# Editing a nanobody against enamine/imine deaminase

The target, enamine/imine deaminase: MPTAVSTTGAPAAVGPYSQGVSTGDEPGSLIFVSGQVPLDPSTGTLVDGDVAAQAQRVLTNVGAVLEAAGLGYGDVVKTTVLLADIADFAAVNEVYARFFTGPVLPARAAFAVAALPLGARVEIEAVAQRP

The starting nanobody, numbered sequentially along the chain: DVQLQASGGGSVQAGGSLRLSCVASQNLSIFHFLGWYRQVPGSQRERVALITIDDTAYAGSVEGRFTISRDNAKNSIYLQMNNLKPEDSAVYYCRAMFVRVYWGQGTQVTVSS

In silico complex, binder last:
Amino acid sequence: MPTAVSTTGAPAAVGPYSQGVSTGDEPGSLIFVSGQVPLDPSTGTLVDGDVAAQAQRVLTNVGAVLEAAGLGYGDVVKTTVLLADIADFAAVNEVYARFFTGPVLPARAAFAVAALPLGARVEIEAVAQRP
Amino acid sequence: DVQLQASGGGSVQAGGSLRLSCVASQNLSIFHFLGWYRQVPGSQRERVALITIDDTAYAGSVEGRFTISRDNAKNSIYLQMNNLKPEDSAVYYCRAMFVRVYWGQGTQVTVSS
């Protein structure tokens, strides 16, 4: 039975979605983290700064949903990185490497899209697995 | 492995203050999430305060009264609790997260009216 994962540590859901969804409480159950944009969770607005600052905010927002589910970044098995401009990949990747350190790194897709919500330059979704 | 040692609990009258401390056995700067949780018997642990690399957050019931802080040089996290109320009575736990989640042992806070 899927359950919602909710936290005030990540931006509130502003549409028909959950911040995260857990498939169960048993080992091997999956947690799906909705695509995070670089919003300040207290104001709901985009953070100031360059794409690296945005990537850090995004990954902190992902972490807040993981934390609410009782998980850490090491439990993530899949990420999808959406970019407004593929030229930003290297800068985003440097930030990303500070959050996903191993020993087994998540499977990943990274690609550019026509547009991201609210003028964001990066959005990241994740799938985690309960140990 | 990481160990967290919480201390500073005690008994205080309503309106009083306490400062909780949590000392990590390893370099505190490796953790992306540091926080304090509390638990009343028969309930689940609830988040009280959280530090991330970007911001701090508080439960609505403690905002304006509690302040979380960190001192990386001392590998310590603190919770300054002011204007305490009887409903703040609980066992308080520190928590750290990066790759994995780590919990400290609890410290009892008791607020009498």
């Amino acid at each position: 039975m899927p359950t919602a994962v909710s936290t005030t540590g990540a931006p509130a859901a502003v549409g028909p979605y959950s911040q995260g969804v857990s498939t169960g409480d048993e080992p091997g159950s999956l947690i799906f983290v909705s695509g995070q944009v670089p919003l300040d969770p207290s104001t709901g607005t985009l953070v100031d700064g360059d794409v690296a600052a945005q990537a850090q905010r995004v990954l902190t927002n992902v972490g807040a949903v993981l934390e609410a589910a009782g998980l850490g970044y090491g439990d993530v098995v899949k990420t999808t990185v959406l970019l407004a401009d593929i030229a930003d990949f290297a800068a985003v990747n440097e930030v990303y490497a500070r959050f996903f350190t191993g020993p087994v790194l998540p499977a990943r897709a990274a690609f550019a899209v026509a547009a991201l919500p609210l003028g964001a330059r990066v959005e990241i979704e994740a799938v985690a697995q309960r140990p | 492995d990481v160990q967290l040692q919480a201390s500073g609990g005690g008994s205080v009258q309503a309106g009083g203050s306490l400062r909780l401390s949590c000392v990590a056995s390893q370099n505190l700067s490796i953790f992306h999430f540091l926080g304090w949780y509390r638990q009343v018997p028969g309930s689940q642990r609830e988040r009280v305060a959280l530090i991330t690399i970007d911001d701090t957050a508080y439960a609505g019931s403690v905002e304006g009264r509690f302040t979380i802080s960190r001192d990386n040089a001392k590998n310590s996290i603190y919770l300054q609790m002011n204007n305490l109320k009887p409903e703040d009575s609980a066992v308080y736990y520190c928590r750290a997260m990066f790759v994995r989640v780590y919990w400290g042992q609890g410290t009892q806070v008791t607020v009498s009216s």

All structures and binding effects here are predicted by computer, not measured in a lab.

## 1. M97V/F98L

The modelled interface deteriorates sharply. In the starting binder's CDR3 loop, M97 lies against target G63, E67, G72 and Y73, while F98 rests on Y73, F99 and T101. The smaller replacements may leave this surface poorly filled, but the variant has no reliable placement in which to check.

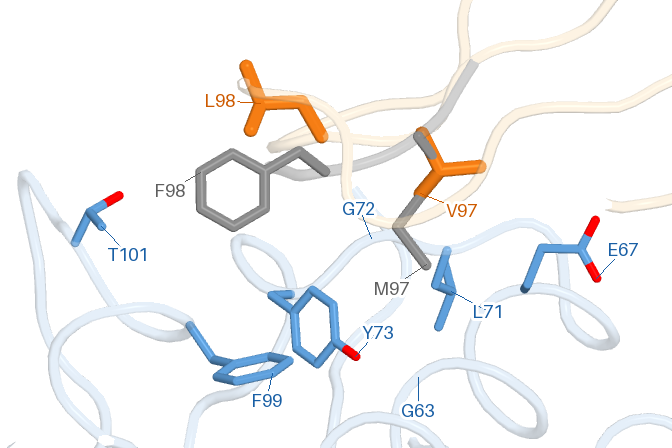
M97V/F98L laid onto the earlier pose near target E67, Y73 and F99, with old side chains gray, new ones orange and target residues blue. The close-ups each come from a single predicted structure, whose polar contacts are dashed; the discussion ignores those that don't recur across predictions.

## 2. I53V/D54N

This pair is expected to hurt badly. In CDR2, I53 touches target Q56 and F99, and D54 hydrogen-bonds to Q56 and T60. Trimming a carbon and removing a charge seem mild, yet the binding position becomes uncertain, and neither edit can be singled out.

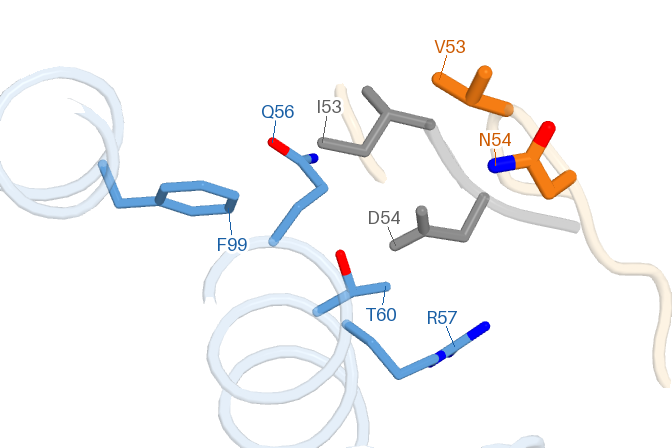
I53V/D54N with target Q56, R57, T60 and F99.

## 3. T52Y/D54F/R95Y/F98L

Predicted affinity is far lower, and no convincing complex emerges. Aromatic rings replace two small residues beside target T60, as well as the arginine that forms a salt bridge with target E67. Crowding and lost charge pairing are both plausible causes.

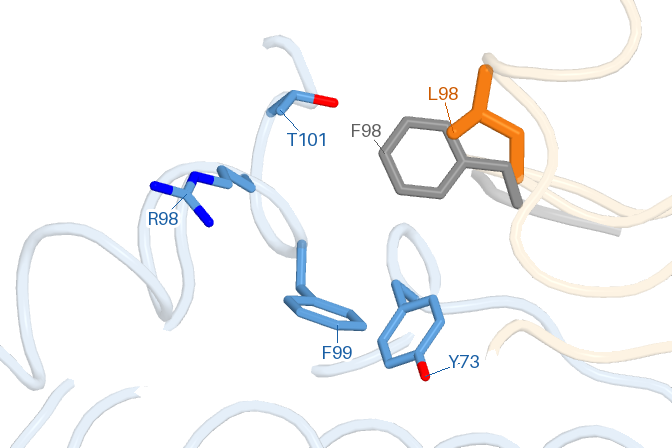
F98L with target Y73, R98, F99 and T101.

## 4. D55Q

This edit is expected to reduce affinity. Binder D55 sits near the like-charged target D40 but forms a salt bridge with R57. Glutamine removes both the repulsion and the attraction, and only grazes G9, P41 and R57. Although binder D54 takes over the bridge, H32 loses its packing and R47 its hydrogen bond to target T8.

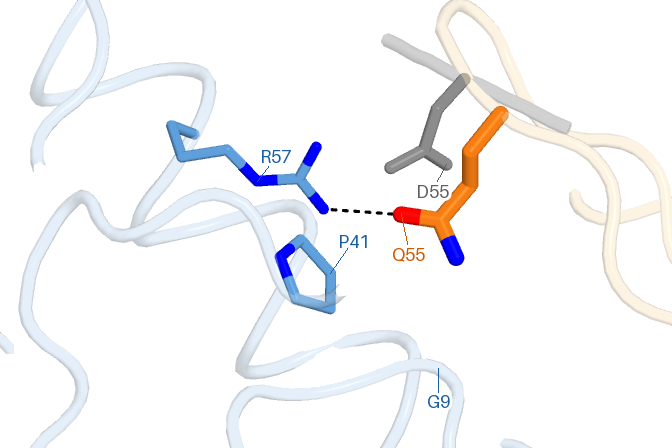
D55Q with target G9, P41 and R57.

## 5. I53Y/D54E/D55E/F98R

The modelled interface is much worse. The variant enlarges three neighboring CDR2 residues and puts a charge where binder F98 met the target's aromatic Y73 and F99. That looks like a poor match, though the model is too uncertain to assign blame.

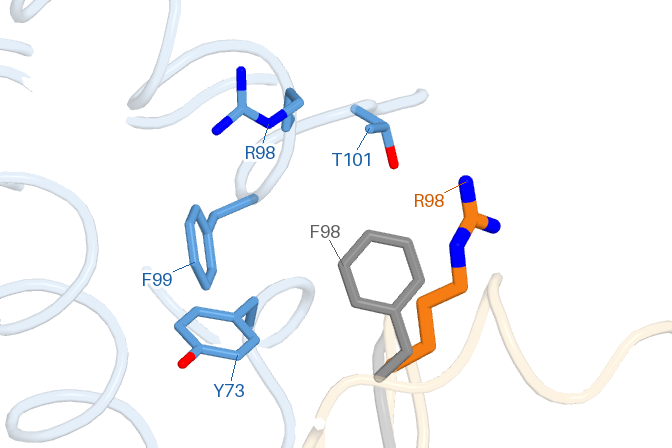
F98R with target Y73, R98, F99 and T101.

## 6. H32M/F33Y/R95V/M97G

Predicted affinity falls steeply, leaving no dependable pose. Binder F33, R95 and M97 all meet target E67 in the starting design. Valine cannot keep the salt bridge and glycine has no side chain to pack, so these losses may contribute alongside the two CDR1 edits.

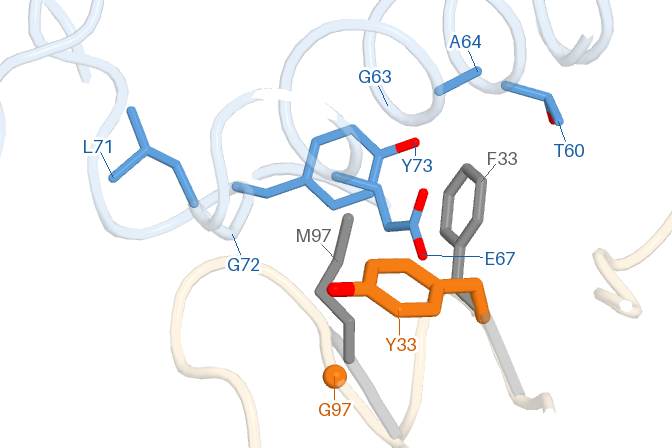
F33Y/M97G laid onto the earlier pose near target T60, G63, A64, E67 and Y73.

## 7. R95K/V99P

These edits are expected to hurt severely, and the binder cannot be placed with confidence. Lysine preserves the positive charge facing target E67. Proline, however, lacks a backbone NH and stiffens the loop, which could disrupt the backbone hydrogen bond between binder V99 and target G74.

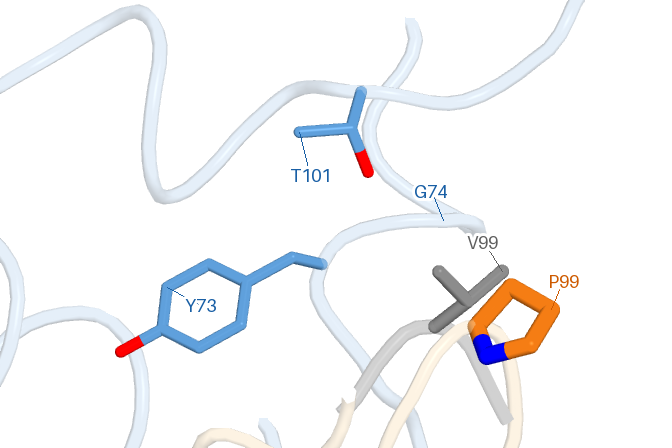
V99P with target Y73, G74 and T101.

## 8. R95K/V99N

The modelled interface improves, making this the best design so far. K95 keeps arginine's salt bridge and backbone hydrogen bond to target E67, and N99 keeps the backbone pairing with G74. These matching contacts do not explain the gain. Since the previous variant also had K95, though, proline is the likely culprit there.

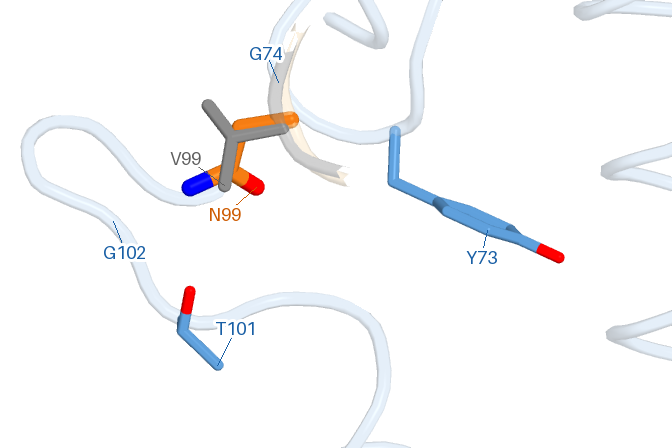
V99N with target Y73, G74, T101 and G102.

## 9. I53D

Predicted affinity is higher, and D53 is carried forward. Isoleucine packed against target Q56 and F99, whereas aspartate hardly reaches them. Some packing is lost elsewhere too, while binder H32 gains a hydrogen bond to the backbone of target R98. The benefit may be indirect, as the new side chain contributes little contact.

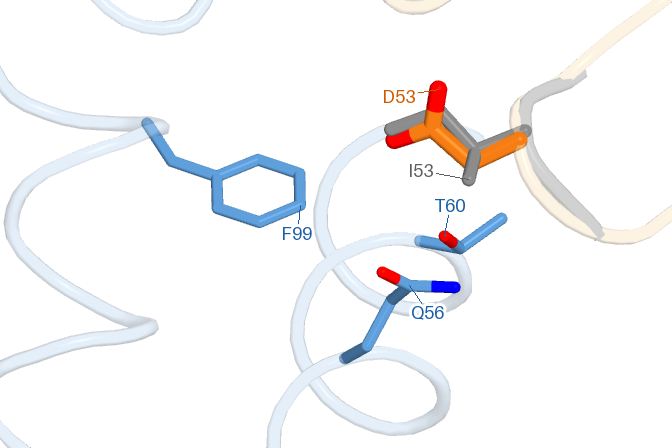
I53D with target Q56, T60 and F99.

## 10. A57F

Predicted affinity is essentially unchanged, so the edit is not kept. The binder's alanine had no consistent partner, and phenylalanine reaches G9 in a target loop. That small addition is apparently not enough to matter.

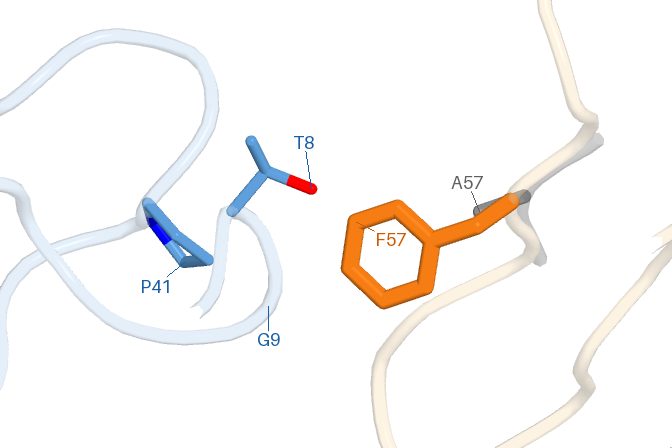
A57F with target T8, G9 and P41.

## 11. N99L/R100Y

The modelled interface deteriorates. Binder L99 adds a backbone hydrogen bond to target Y73 and packs against Y73, G74 and G102, while Y100 leans on G74. Meanwhile, binder H32 loses its bond to target R98, and D54 stops packing against R57 and T60. Gains in CDR3 may come at the other loops' expense.

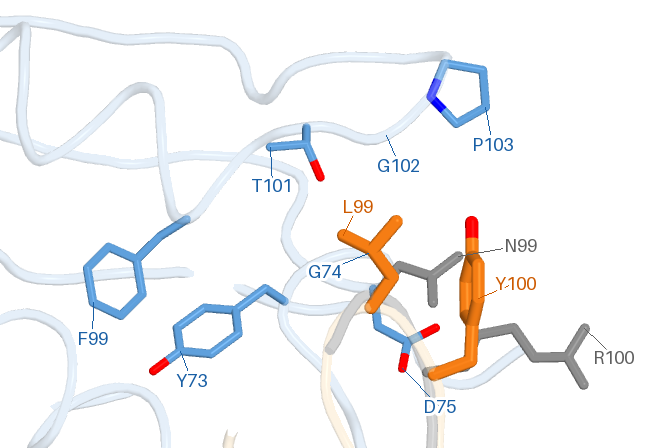
N99L/R100Y with target Y73, G74, T101 and G102.

## 12. H32L/D55Q/A57F/R100N

Together these are expected to enhance affinity, and the variant becomes the best design so far. Binder Q55 hydrogen-bonds to target D40, S42 and R57, and F57 lies across T8, G9 and P41. L32 trades histidine's contacts for target T60, while N100 has no steady partner. Binder L50 gains packing on target E67, although D54 gives up its hydrogen bonds to Q56 and T60.

Alone, in earlier designs, D55Q was unfavorable and A57F neutral. They may support each other around target P41, but the four edits share the credit.

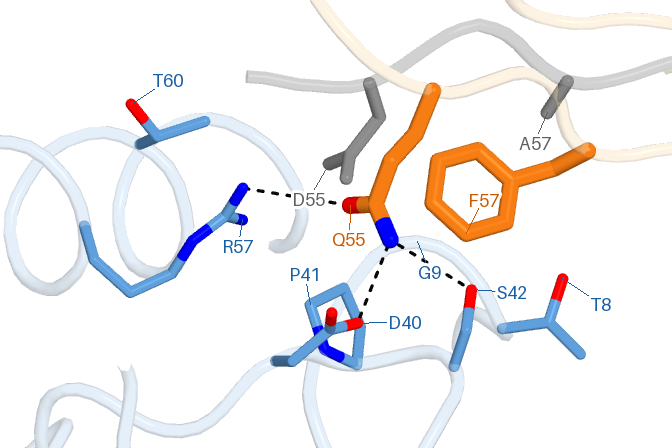
D55Q/A57F with target T8, G9, D40, P41, S42 and R57.

## 13. F33Y/F57D

Predicted affinity is much lower. Binder Y33 gains hydrogen bonds to the target backbone at T60 and A64, but loses phenylalanine's packing on T60 and Y73. D57 swaps broad ring contact for a hydrogen bond to target T8, and binder Q55 lets go of S42 and R57. The new polar contacts seem a poor exchange.

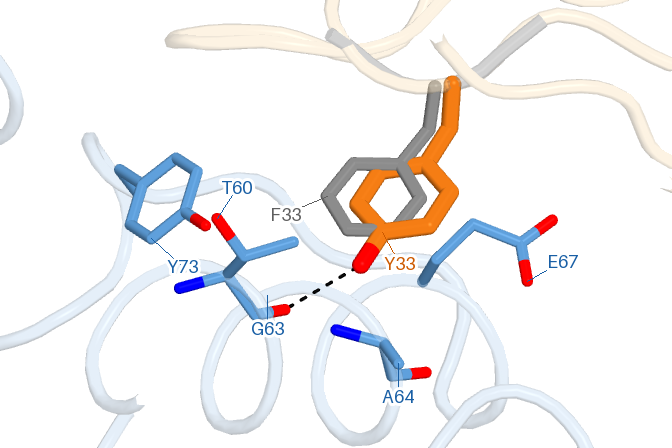
F33Y with target T60, G63, A64, E67 and Y73.

## 14. L50P/F57L

The modelled interface deteriorates markedly. Binder P50 loses leucine's contact with target E67, and L57 merely brushes T8 and G9. Binder Q55 also loses its hold on target P41 and S42. Proline may distort CDR2, and leucine may be too small to stand in for the ring.

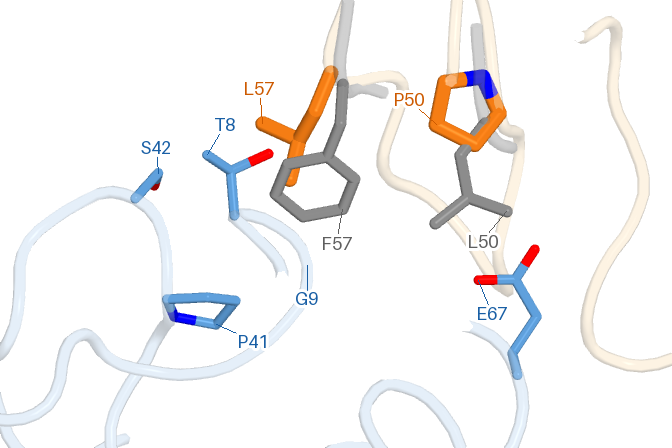
L50P/F57L with target T8, G9, P41, S42 and E67.

## 15. L32F/V101L

A large drop in affinity is predicted. Binder L32 rests on target T60 and V101 on L71, and both edits add hydrophobic bulk. Either site might lack room, but with no trustworthy pose that remains a guess.

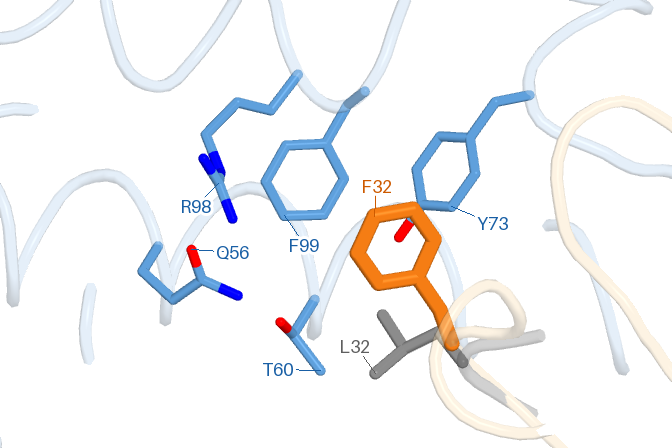
L32F with target Q56, T60, Y73, R98 and F99.

## 16. K95R/F98G

This combination is expected to hurt greatly. Arginine reproduces lysine's contacts with target E67, as in the starting design, so suspicion falls on glycine. Binder G98 keeps the backbone bond to target Y73 but loses the ring's packing on Y73 and F99. Binder F33 also loses touch with Y73.

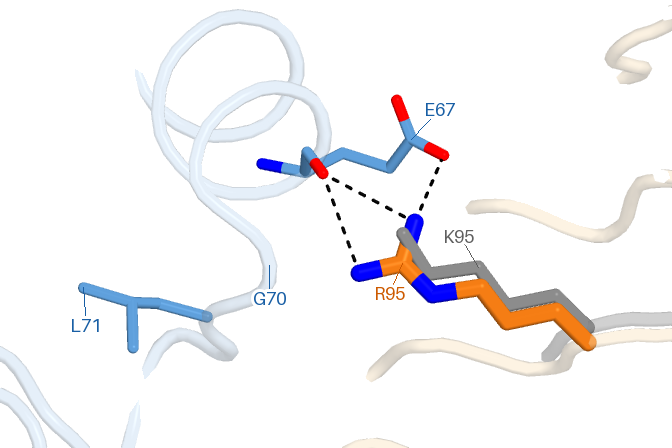
K95R with target E67, G70 and L71.

## 17. F33Y/Q55K

Predicted affinity drops substantially. Binder Y33 again gains backbone hydrogen bonds while losing packing on target T60 and Y73. K55 forms a salt bridge with target D40, but gives up glutamine's contacts with P41, S42 and R57. Its charge may sit poorly near R57, though the edits cannot be separated.

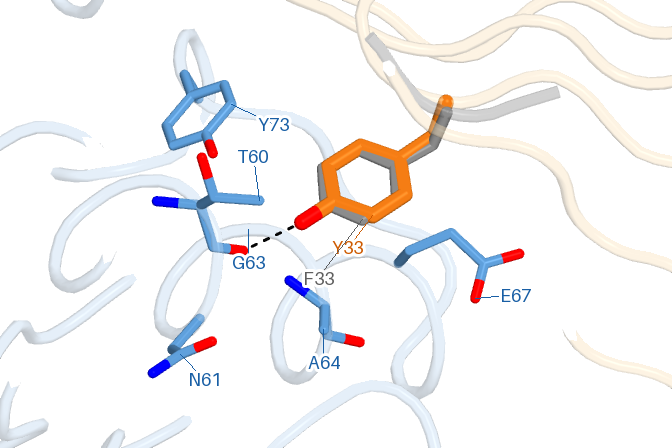
F33Y with target T60, G63, A64, E67 and Y73.

## What this target wants

The best design overall is variant 12, carrying H32L/I53D/D55Q/A57F/R95K/V99N/R100N. Its modelled interface is confident, and its predicted affinity is far higher than at the start.

Final sequence: DVQLQASGGGSVQAGGSLRLSCVASQNLSIFLFLGWYRQVPGSQRERVALITDDQTFYAGSVEGRFTISRDNAKNSIYLQMNNLKPEDSAVYYCKAMFNNVYWGQGTQVTVSS

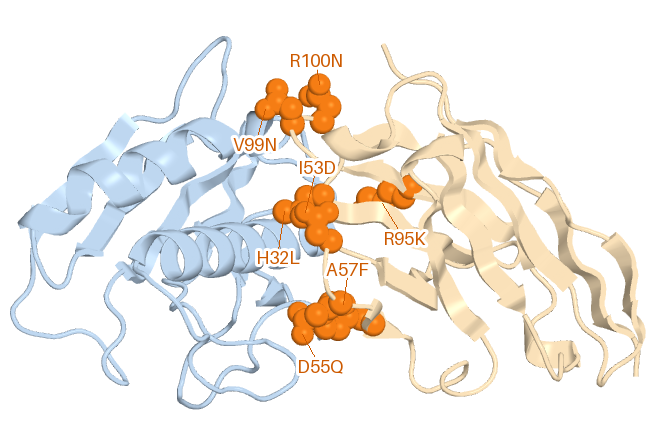
The final complex, with the target pale blue, the binder pale orange and the side chains that differ from the start as orange spheres.

The predictions favor hydrophobic cover for the target surface from T60 to Y73 and nearby F99. Binder F33, M97 and F98 supply most of it, with L32 and V101 at the edges. Target E67 suits a positive residue at binder position 95, supported by the framework's Y37 and R47. Binder positions 98 and 99 need a backbone free to pair with target Y73 and G74.

In CDR2, the favored combination is a small acidic residue at 53, D54 paired with target R57, a neutral amide at 55 among target D40, S42 and R57, and an aromatic ring at 57 against T8, G9 and P41.

The models argue against proline at binder positions 50 and 99, tyrosine at 33, shrinking M97 or F98, and replacing F57 once Q55 is in place. These warnings all come from combined edits, so they are tentative. Extra contacts alone do not ensure higher predicted affinity, and an edit that disappoints by itself can still belong in a better design.